The target was subunit 2 of the mitochondrial inner membrane protease from Rhabditida, represented by a sequence that may cover only one domain.

Target sequence: MLRFVARMASSVCVAVTAFDVVGHPAVVTGASMSPTLEGSDARWWHRDMVWLTPRRIRSPYIGDIITFVSPREPDKVHIKRVTALEGDIDFRPKYRNEFMLVPKGCCWMESDNPENACDSNVYGPVSIGLMKNRATHIIWPPNRWKHLSAK

Starting sequence of the 64-residue minibinder: SQEEAKQLLYYIFSQEFMPDYDDIEEFKEYVKENYPDLFEKLGEKKLYEYLKEYKEKVAKLLNQ

Here is the predicted structure of the unmutated complex.
Amino acid sequence: MLRFVARMASSVCVAVTAFDVVGHPAVVTGASMSPTLEGSDARWWHRDMVWLTPRRIRSPYIGDIITFVSPREPDKVHIKRVTALEGDIDFRPKYRNEFMLVPKGCCWMESDNPENACDSNVYGPVSIGLMKNRATHIIWPPNRWKHLSAK
Amino acid sequence: SQEEAKQLLYYIFSQEFMPDYDDIEEFKEYVKENYPDLFEKLGEKKLYEYLKEYKEKVAKLLNQ
Repeated sequence: MLRFVARMASSVCVAVTAFDVVGHPAVVTGASMSPTLEGSDARWWHRDMVWLTPRRIRSPYIGDIITFVSPREPDKVHIKRVTALEGDIDFRPKYRNEFMLVPKGCCWMESDNPENACDSNVYGPVSIGLMKNRATHIIWPPNRWKHLSAK
Repeated sequence: SQEEAKQLLYYIFSQEFMPDYDDIEEFKEYVKENYPDLFEKLGEKKLYEYLKEYKEKVAKLLNQ
């Protein structure tokens, strides 16, 4: 009896650890990534479900869709697309009509939804240290299955 | 306002220092030198309290 319980507990721990490293599913909430990700329906089971992974989170590429802790409100998690990396100099018209250098250790994060601009255009570059997970696929509903491209 | 000052402090810390950075004294001096109005508005005690709260909240969310 005791050895069986210990073996079951060990198997659960290994499975939980593998799940944390490989990734986990999450339901999209909000409209900031529309139409790429649909999460505004009040019925959570009608929203997109994505696969989130911690892999390569410290080395993001342009086009990655990343969940991160809100820079100004550490109780909230946002999901946005990386549009510039550290060292990039881009003209940012909505951000005071200036050329902006993305600082070391930061990325520029933007909403895919043009109607929702609560992103780096409002609060500036986001530190890589706040990044949680990268969204790799829409895994539900079945008619929306796809790999989320870096573009 | 006090809430806006807190949010600016959080942003500055996340951008200039990683959220898990432990040298609060270096950050305090950075804020005193580069954001004196913010430092005067918050004071040293509030700055430490807010940074401690920030690090705890960020760590909680990153570990979920």

The site consisted largely of two stretches of the target, Val69 to Val77 and Tyr123 to Lys132, which the binder approached with helices 1 and 4. All structures were predicted, and the binding outcomes were computed from their interfaces rather than measured. Each design was compared with its parent sequence, the best obtained up to that point.

## Design 1: Val58Leu

Val58, in binder helix 4, rested against target Leu130. The Val58Leu variant was predicted to be a worse binder. Leucine kept that contact and also reached target Val69, which suggested that fit mattered more here than additional contact.

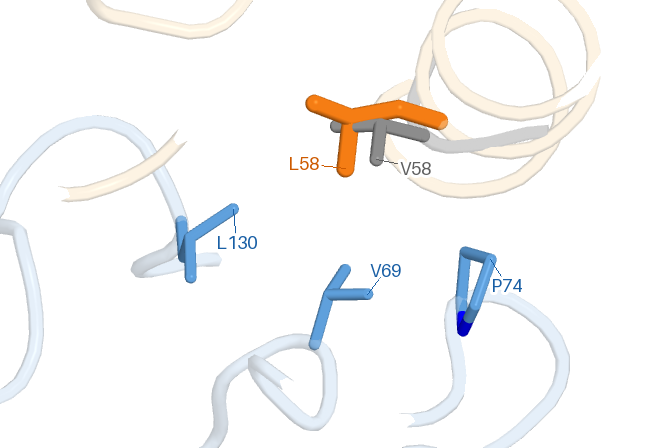
Val58Leu, with the old side chain in gray, the new one in orange, and target Val69, Pro74 and Leu130 in blue. These views use one predicted model apiece and draw its polar contacts as dashes; some don't hold up in repeat predictions, and the text doesn't count them.

## Design 2: Leu62Pro

Near the end of helix 4, binder Leu62 lay against target Val69 and Lys132. Once Leu62Pro was introduced, the binder was expected to bind far more loosely. No reliable pose emerged. Proline probably both removed hydrophobic packing and disturbed the helix.

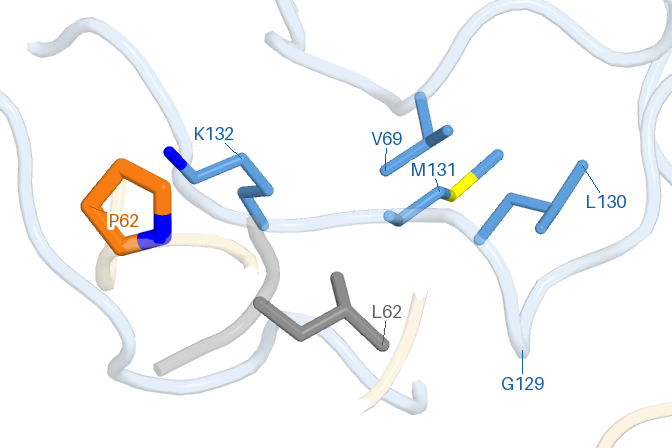
Leu62Pro, superimposed on the parent pose, beside target Val69, Leu130 and Lys132.

## Design 3: Val58Met

Val58Met placed a long, flexible side chain where the binder's valine had met target Leu130. Modelled binding dropped sharply, and the binder could not be placed with confidence. Together with the leucine result, this pointed to a preference for a compact residue.

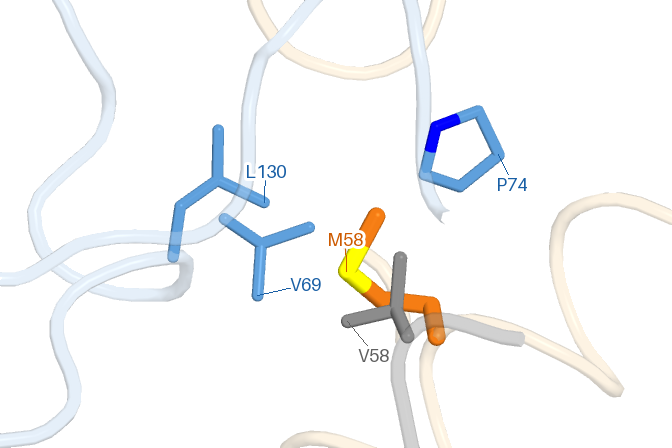
Val58Met with target Val69, Pro74 and Leu130.

## Design 4: Lys57His + Leu62Val

Binder Lys57 touched target Pro74 and formed a salt bridge with Asp75, while binder Leu62 met target Val69 and Lys132. Much weaker binding was computed for Lys57His + Leu62Val, and the arrangement of the complex was uncertain. Loss of positive charge, reduced hydrophobic reach or both could have been responsible.

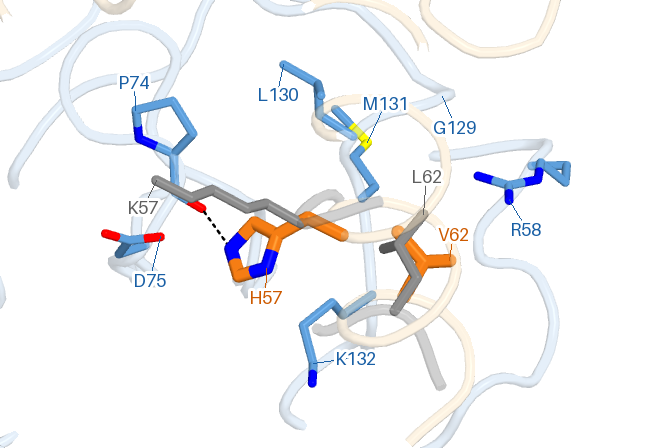
Lys57His + Leu62Val near target Pro74, Asp75, Leu130 and Lys132.

## Design 5: Ser14Leu + Val58Tyr

Binder Ser14, in helix 1, made a backbone hydrogen bond to target Ser127 and, like Val58, contacted target Leu130. Ser14Leu + Val58Tyr brought a severe predicted impairment, with no dependable pose. Either enlarged side chain may have crowded the surface around Leu130.

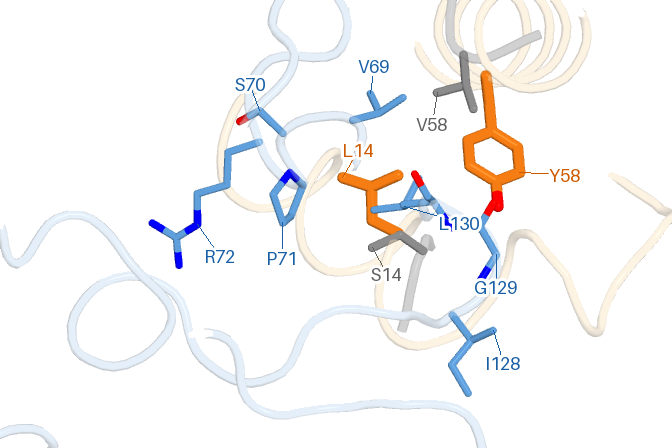
Ser14Leu + Val58Tyr, overlaid on the parent pose, with target Val69, Pro71 and Leu130.

## Design 6: Leu62Ser

Leu62Ser modified the binder where it met target Val69 and Lys132, and predicted affinity fell steeply. The binding mode was unresolved. Since serine distorts helices less than proline, the loss of leucine's nonpolar bulk was a plausible cause common to both changes.

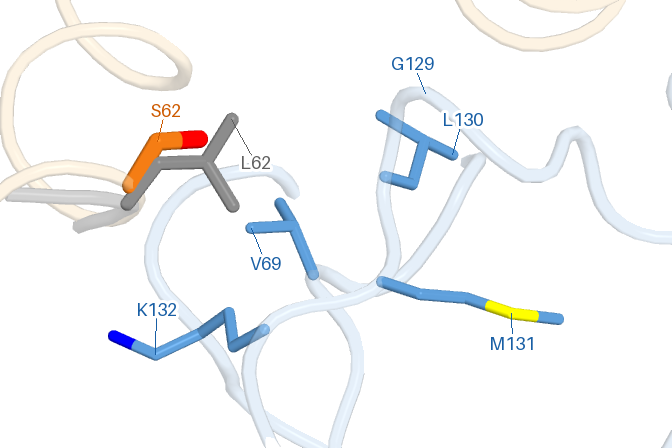
Leu62Ser with target Val69 and Gly129 to Lys132.

## Design 7: Leu47Phe + Lys55Arg

Neither Leu47 nor Lys55, both in binder helix 4, contacted the target consistently. Leu47Phe + Lys55Arg was predicted to be roughly neutral. The new residues also lay outside the interface, which probably explained the result, and the parent sequence was retained.

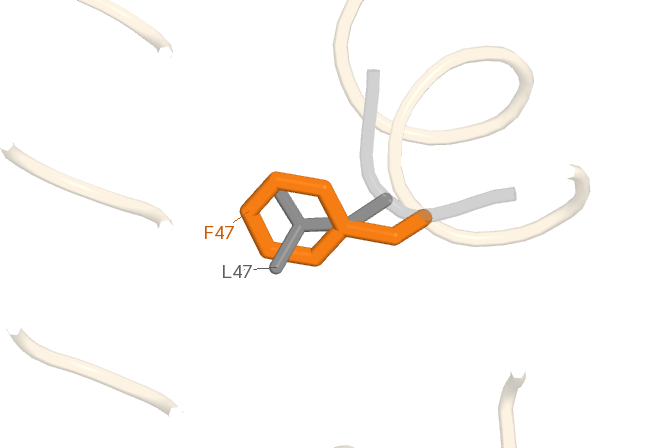
Leu47Phe, with no target residue near enough to be drawn.

## Design 8: Lys57Val

Lys57Val replaced the binder lysine that lay on target Pro74 and paired with Asp75. With this change, the binder was expected to hold the target more loosely. Its position was poorly defined, but valine cannot form a salt bridge, so the result was consistent with a useful charge pair here.

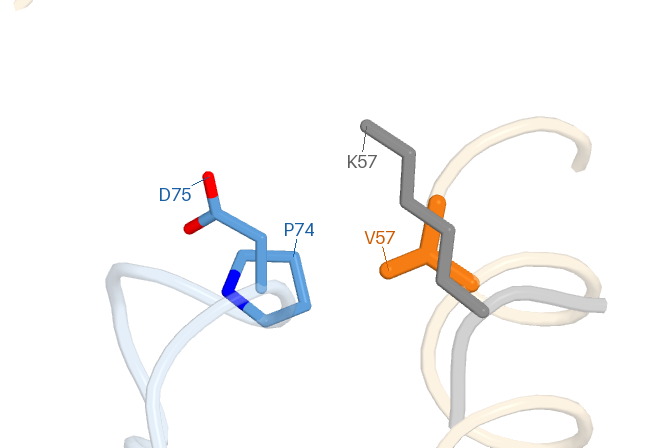
Lys57Val beside target Pro74 and Asp75.

## Design 9: Leu61Phe + Leu62Pro

Binder Leu61 contacted target Val69, Asp75 and Val77 and made a backbone hydrogen bond to Lys132, while its neighbour Leu62 also touched Val69 and Lys132. When Leu61Phe + Leu62Pro was tried, modelled binding dropped greatly and no convincing pose remained. Proline alone had already been very damaging, so the effect of phenylalanine could not be judged.

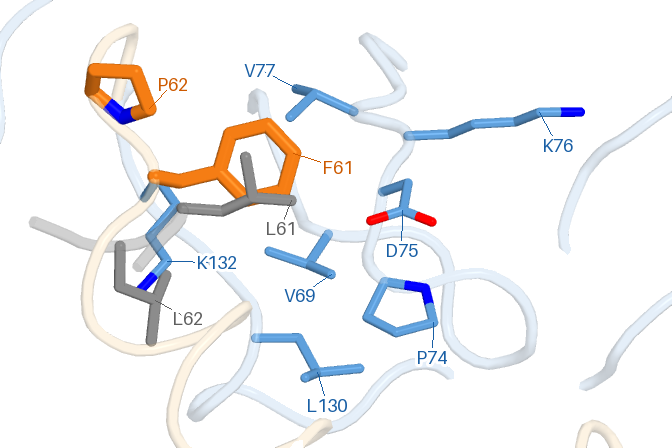
Leu61Phe + Leu62Pro near target Val69, Asp75, Val77 and Lys132.

## Design 10: Gln15Val + Leu61Lys

In helix 1, binder Gln15 only grazed target Pro103, Cys106, Pro125 and Ser127, whereas binder Leu61 sat against target Val69, Asp75 and Val77. Tighter binding was computed for Gln15Val + Leu61Lys, which became the parent sequence.

Val15 settled against target Cys106. Lys61 preserved the packing with Asp75 and Val77 and the backbone bond to Lys132, and added a hydrogen bond to the Asp75 backbone. Valine plausibly suited the nonpolar cysteine, and lysine offered a hydrocarbon stem with a polar tip, but their contributions were not separated.

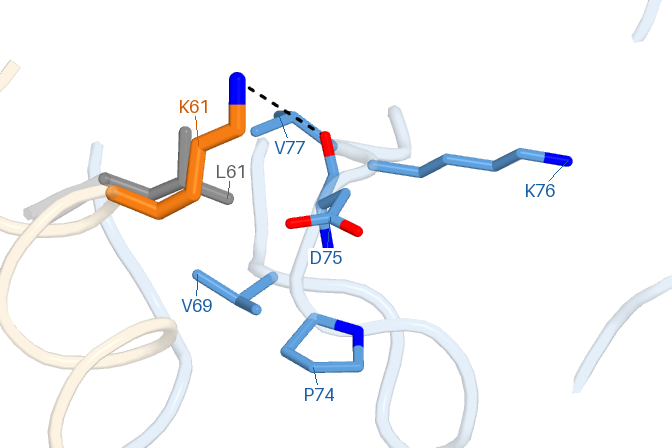
Leu61Lys with target Val69 and Pro74 to Val77.

## Design 11: Leu62Val

In the new parent sequence, Leu62 spanned target Val69, Leu130 and Lys132. Leu62Val amounted to a predicted impairment. Valine retained only the Leu130 contact and, although hydrophobic, appeared too short to cover the patch.

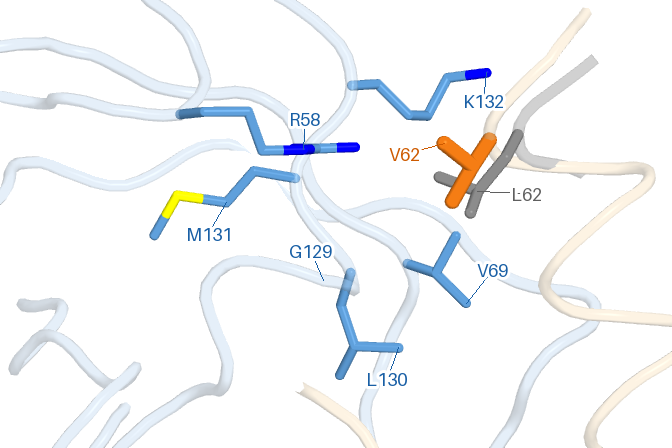
Leu62Val beside target Val69, Leu130 and Lys132.

## Design 12: Tyr11Asn + Tyr54Ile

Binder Tyr11, in helix 1, lay across target Pro71, Tyr123 and Gly124 and hydrogen-bonded to the backbone of Tyr123 and Pro125. Binder Tyr54, in helix 4, touched target Pro74 and bonded to the Pro71 backbone. The binder was modified through Tyr11Asn + Tyr54Ile, and its predicted affinity fell markedly. No trustworthy pose was obtained, perhaps because one or both aromatic rings had anchored the helices to these loops.

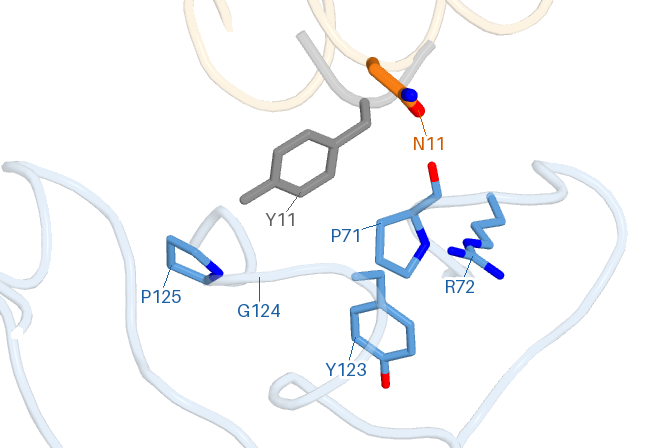
Tyr11Asn with target Pro71, Arg72 and Tyr123 to Pro125.

## Design 13: Met18Gly

Met18, in the binder loop after helix 1, made only glancing contact with target Leu130. Met18Gly gave a better predicted binder and was carried forward. Glycine itself merely brushed target Ser127, but binder Pro19 now rested on target Gly129 and Leu130. Reduced bulk or greater backbone freedom may have let the loop settle closer.

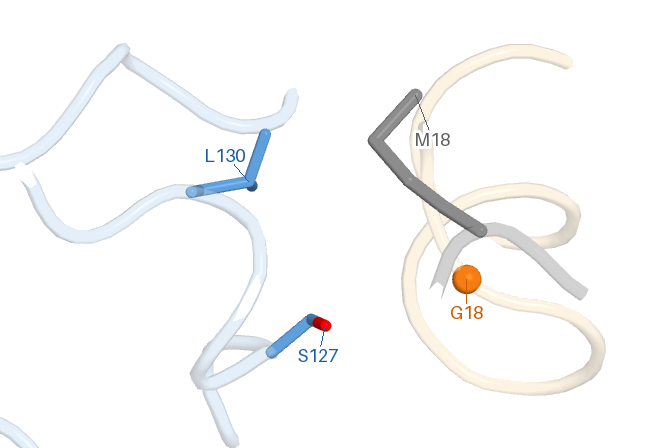
Met18Gly near target Ser127 and Leu130.

## Design 14: Tyr54Trp + Val58Leu

Binder Tyr54 engaged target Pro71 and Pro74, one helical turn from the contact between Val58 and target Leu130. Once Tyr54Trp + Val58Leu was introduced, far looser binding was expected. Tryptophan touched Pro74 and Leu130 but lacked the hydrogen bond to Pro71, and leucine again reached target Val69. Binder Leu62 meanwhile lost its contacts with Val69 and Lys132, suggesting that the added bulk displaced useful packing.

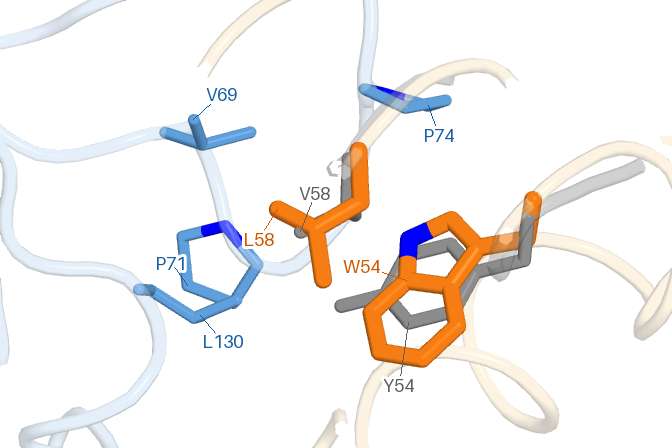
Tyr54Trp + Val58Leu with target Val69, Pro71, Pro74 and Leu130.

## Design 15: Val15Gln + Pro19Ala

Val15Gln + Pro19Ala altered the binder valine on target Cys106 and the binder proline on target Gly129 and Leu130. Modelled binding dropped substantially. Glutamine only skimmed target Pro103, Cys106 and Pro125, and alanine scarcely reached Leu130. At least one of these nonpolar contacts therefore seemed important, although proline may also have shaped the loop.

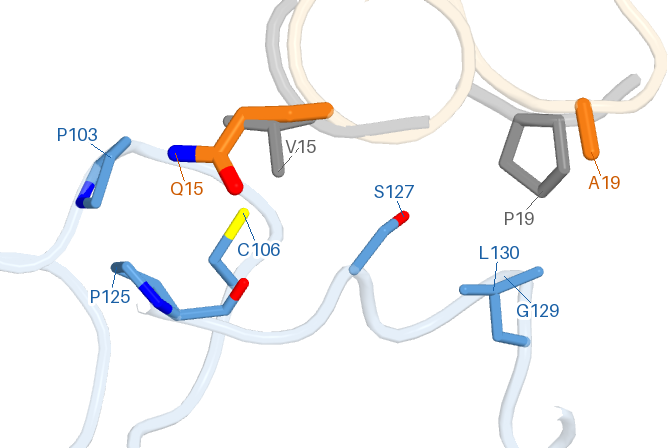
Val15Gln + Pro19Ala near target Pro103, Cys106, Pro125, Gly129 and Leu130.

## Design 16: Gln7Phe + Tyr11Phe

In helix 1, binder Gln7 leaned on target Arg72, while Tyr11 bonded to the target backbone at Tyr123 and Pro125. Far weaker binding was computed for Gln7Phe + Tyr11Phe. Phe7 contacted target Pro71, Arg72 and Tyr123, and binder Val15 reached target Pro103, but Phe11 touched only Pro125 and made no hydrogen bonds. The missing hydroxyl was a likely cause, though an effect of Phe7 could not be excluded.

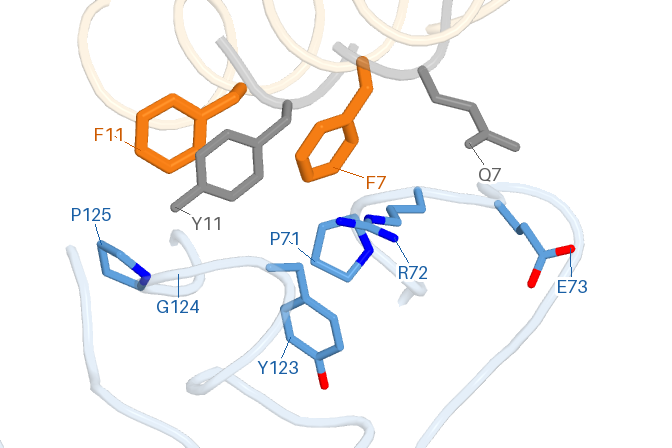
Gln7Phe + Tyr11Phe with target Pro71, Arg72, Tyr123 and Pro125.

## Design 17: Pro19Leu + Leu62Trp

Binder Pro19 covered target Gly129 and Leu130, and binder Leu62 met target Val69, Leu130 and Lys132. Pro19Leu + Leu62Trp produced a large predicted impairment and left the binder's placement in doubt. A reshaped loop or an oversized tryptophan could each have accounted for this.

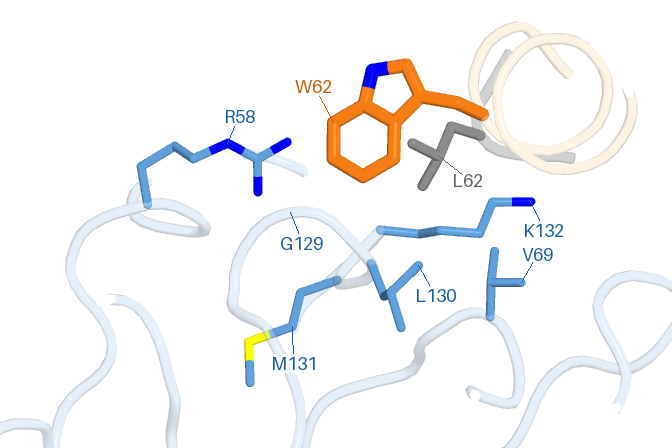
Leu62Trp near target Val69, Leu130 and Lys132.

## Design 18: Leu8Asp + Leu51Ile

Binder Leu8, in helix 1, had marginal contact with target Arg72, and Leu51, in helix 4, had no persistent partner on the target. With Leu8Asp + Leu51Ile, predicted affinity rose, and both changes were kept. Asp8 formed a salt bridge with Arg72, while Ile51 stayed outside the interface. The charge pair offered a plausible explanation, but neither change was examined alone.

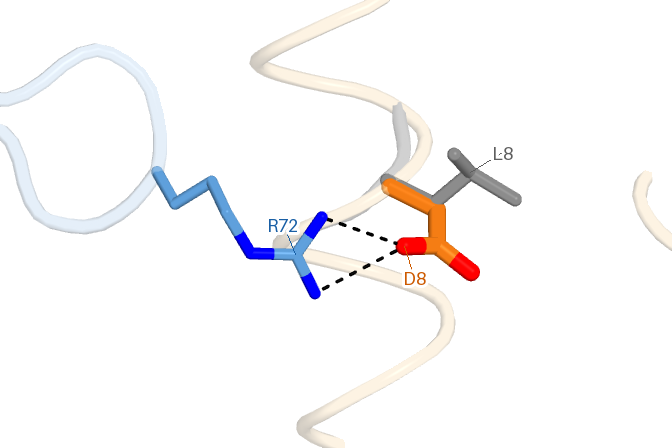
Leu8Asp beside target Arg72.

## The resulting interface

Design 18 was the best of the series. It carried Leu8Asp + Gln15Val + Met18Gly + Leu51Ile + Leu61Lys, had a confidently modelled interface, and was predicted to bind far better than the starting sequence.

Final sequence: SQEEAKQDLYYIFSVEFGPDYDDIEEFKEYVKENYPDLFEKLGEKKLYEYIKEYKEKVAKKLNQ

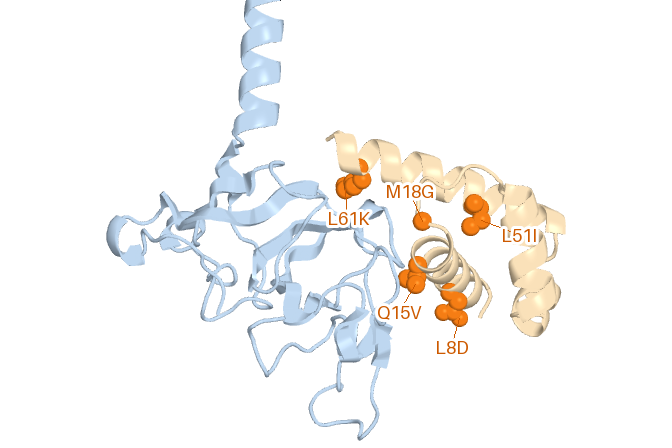
The final complex, with the target in pale blue, the binder in pale orange, and side chains that differ from the start as orange spheres.

In binder helix 1, the predictions favored Tyr11, whose ring lay on target Pro71 and Tyr123 to Pro125 and whose hydroxyl could bond to the backbone there. The best design also placed an acidic residue at position 8 opposite target Arg72 and a small hydrophobic one at 15 against target Cys106. Binder Gln7, Tyr10 and Ser14 completed this face, meeting target Arg72, Pro74 and Ser127 respectively. In the following loop, glycine was preferred at 18, with Pro19 covering target Gly129 and Leu130.

In helix 4, the favored arrangement had tyrosine at 54 for target Pro71 and Pro74, a positive charge at 57 for Asp75, and compact valine at 58 for Leu130. Lysine at 61 lay along target Asp75 and Val77, and leucine at 62 reached target Val69 and Lys132. The predictions argued against enlarging position 58, removing the charge at 57, or placing a shorter residue or proline at 62. On the less direct evidence of paired changes, they also disfavored replacing Tyr11, Pro19 or Tyr54, even when a larger side chain offered additional contact.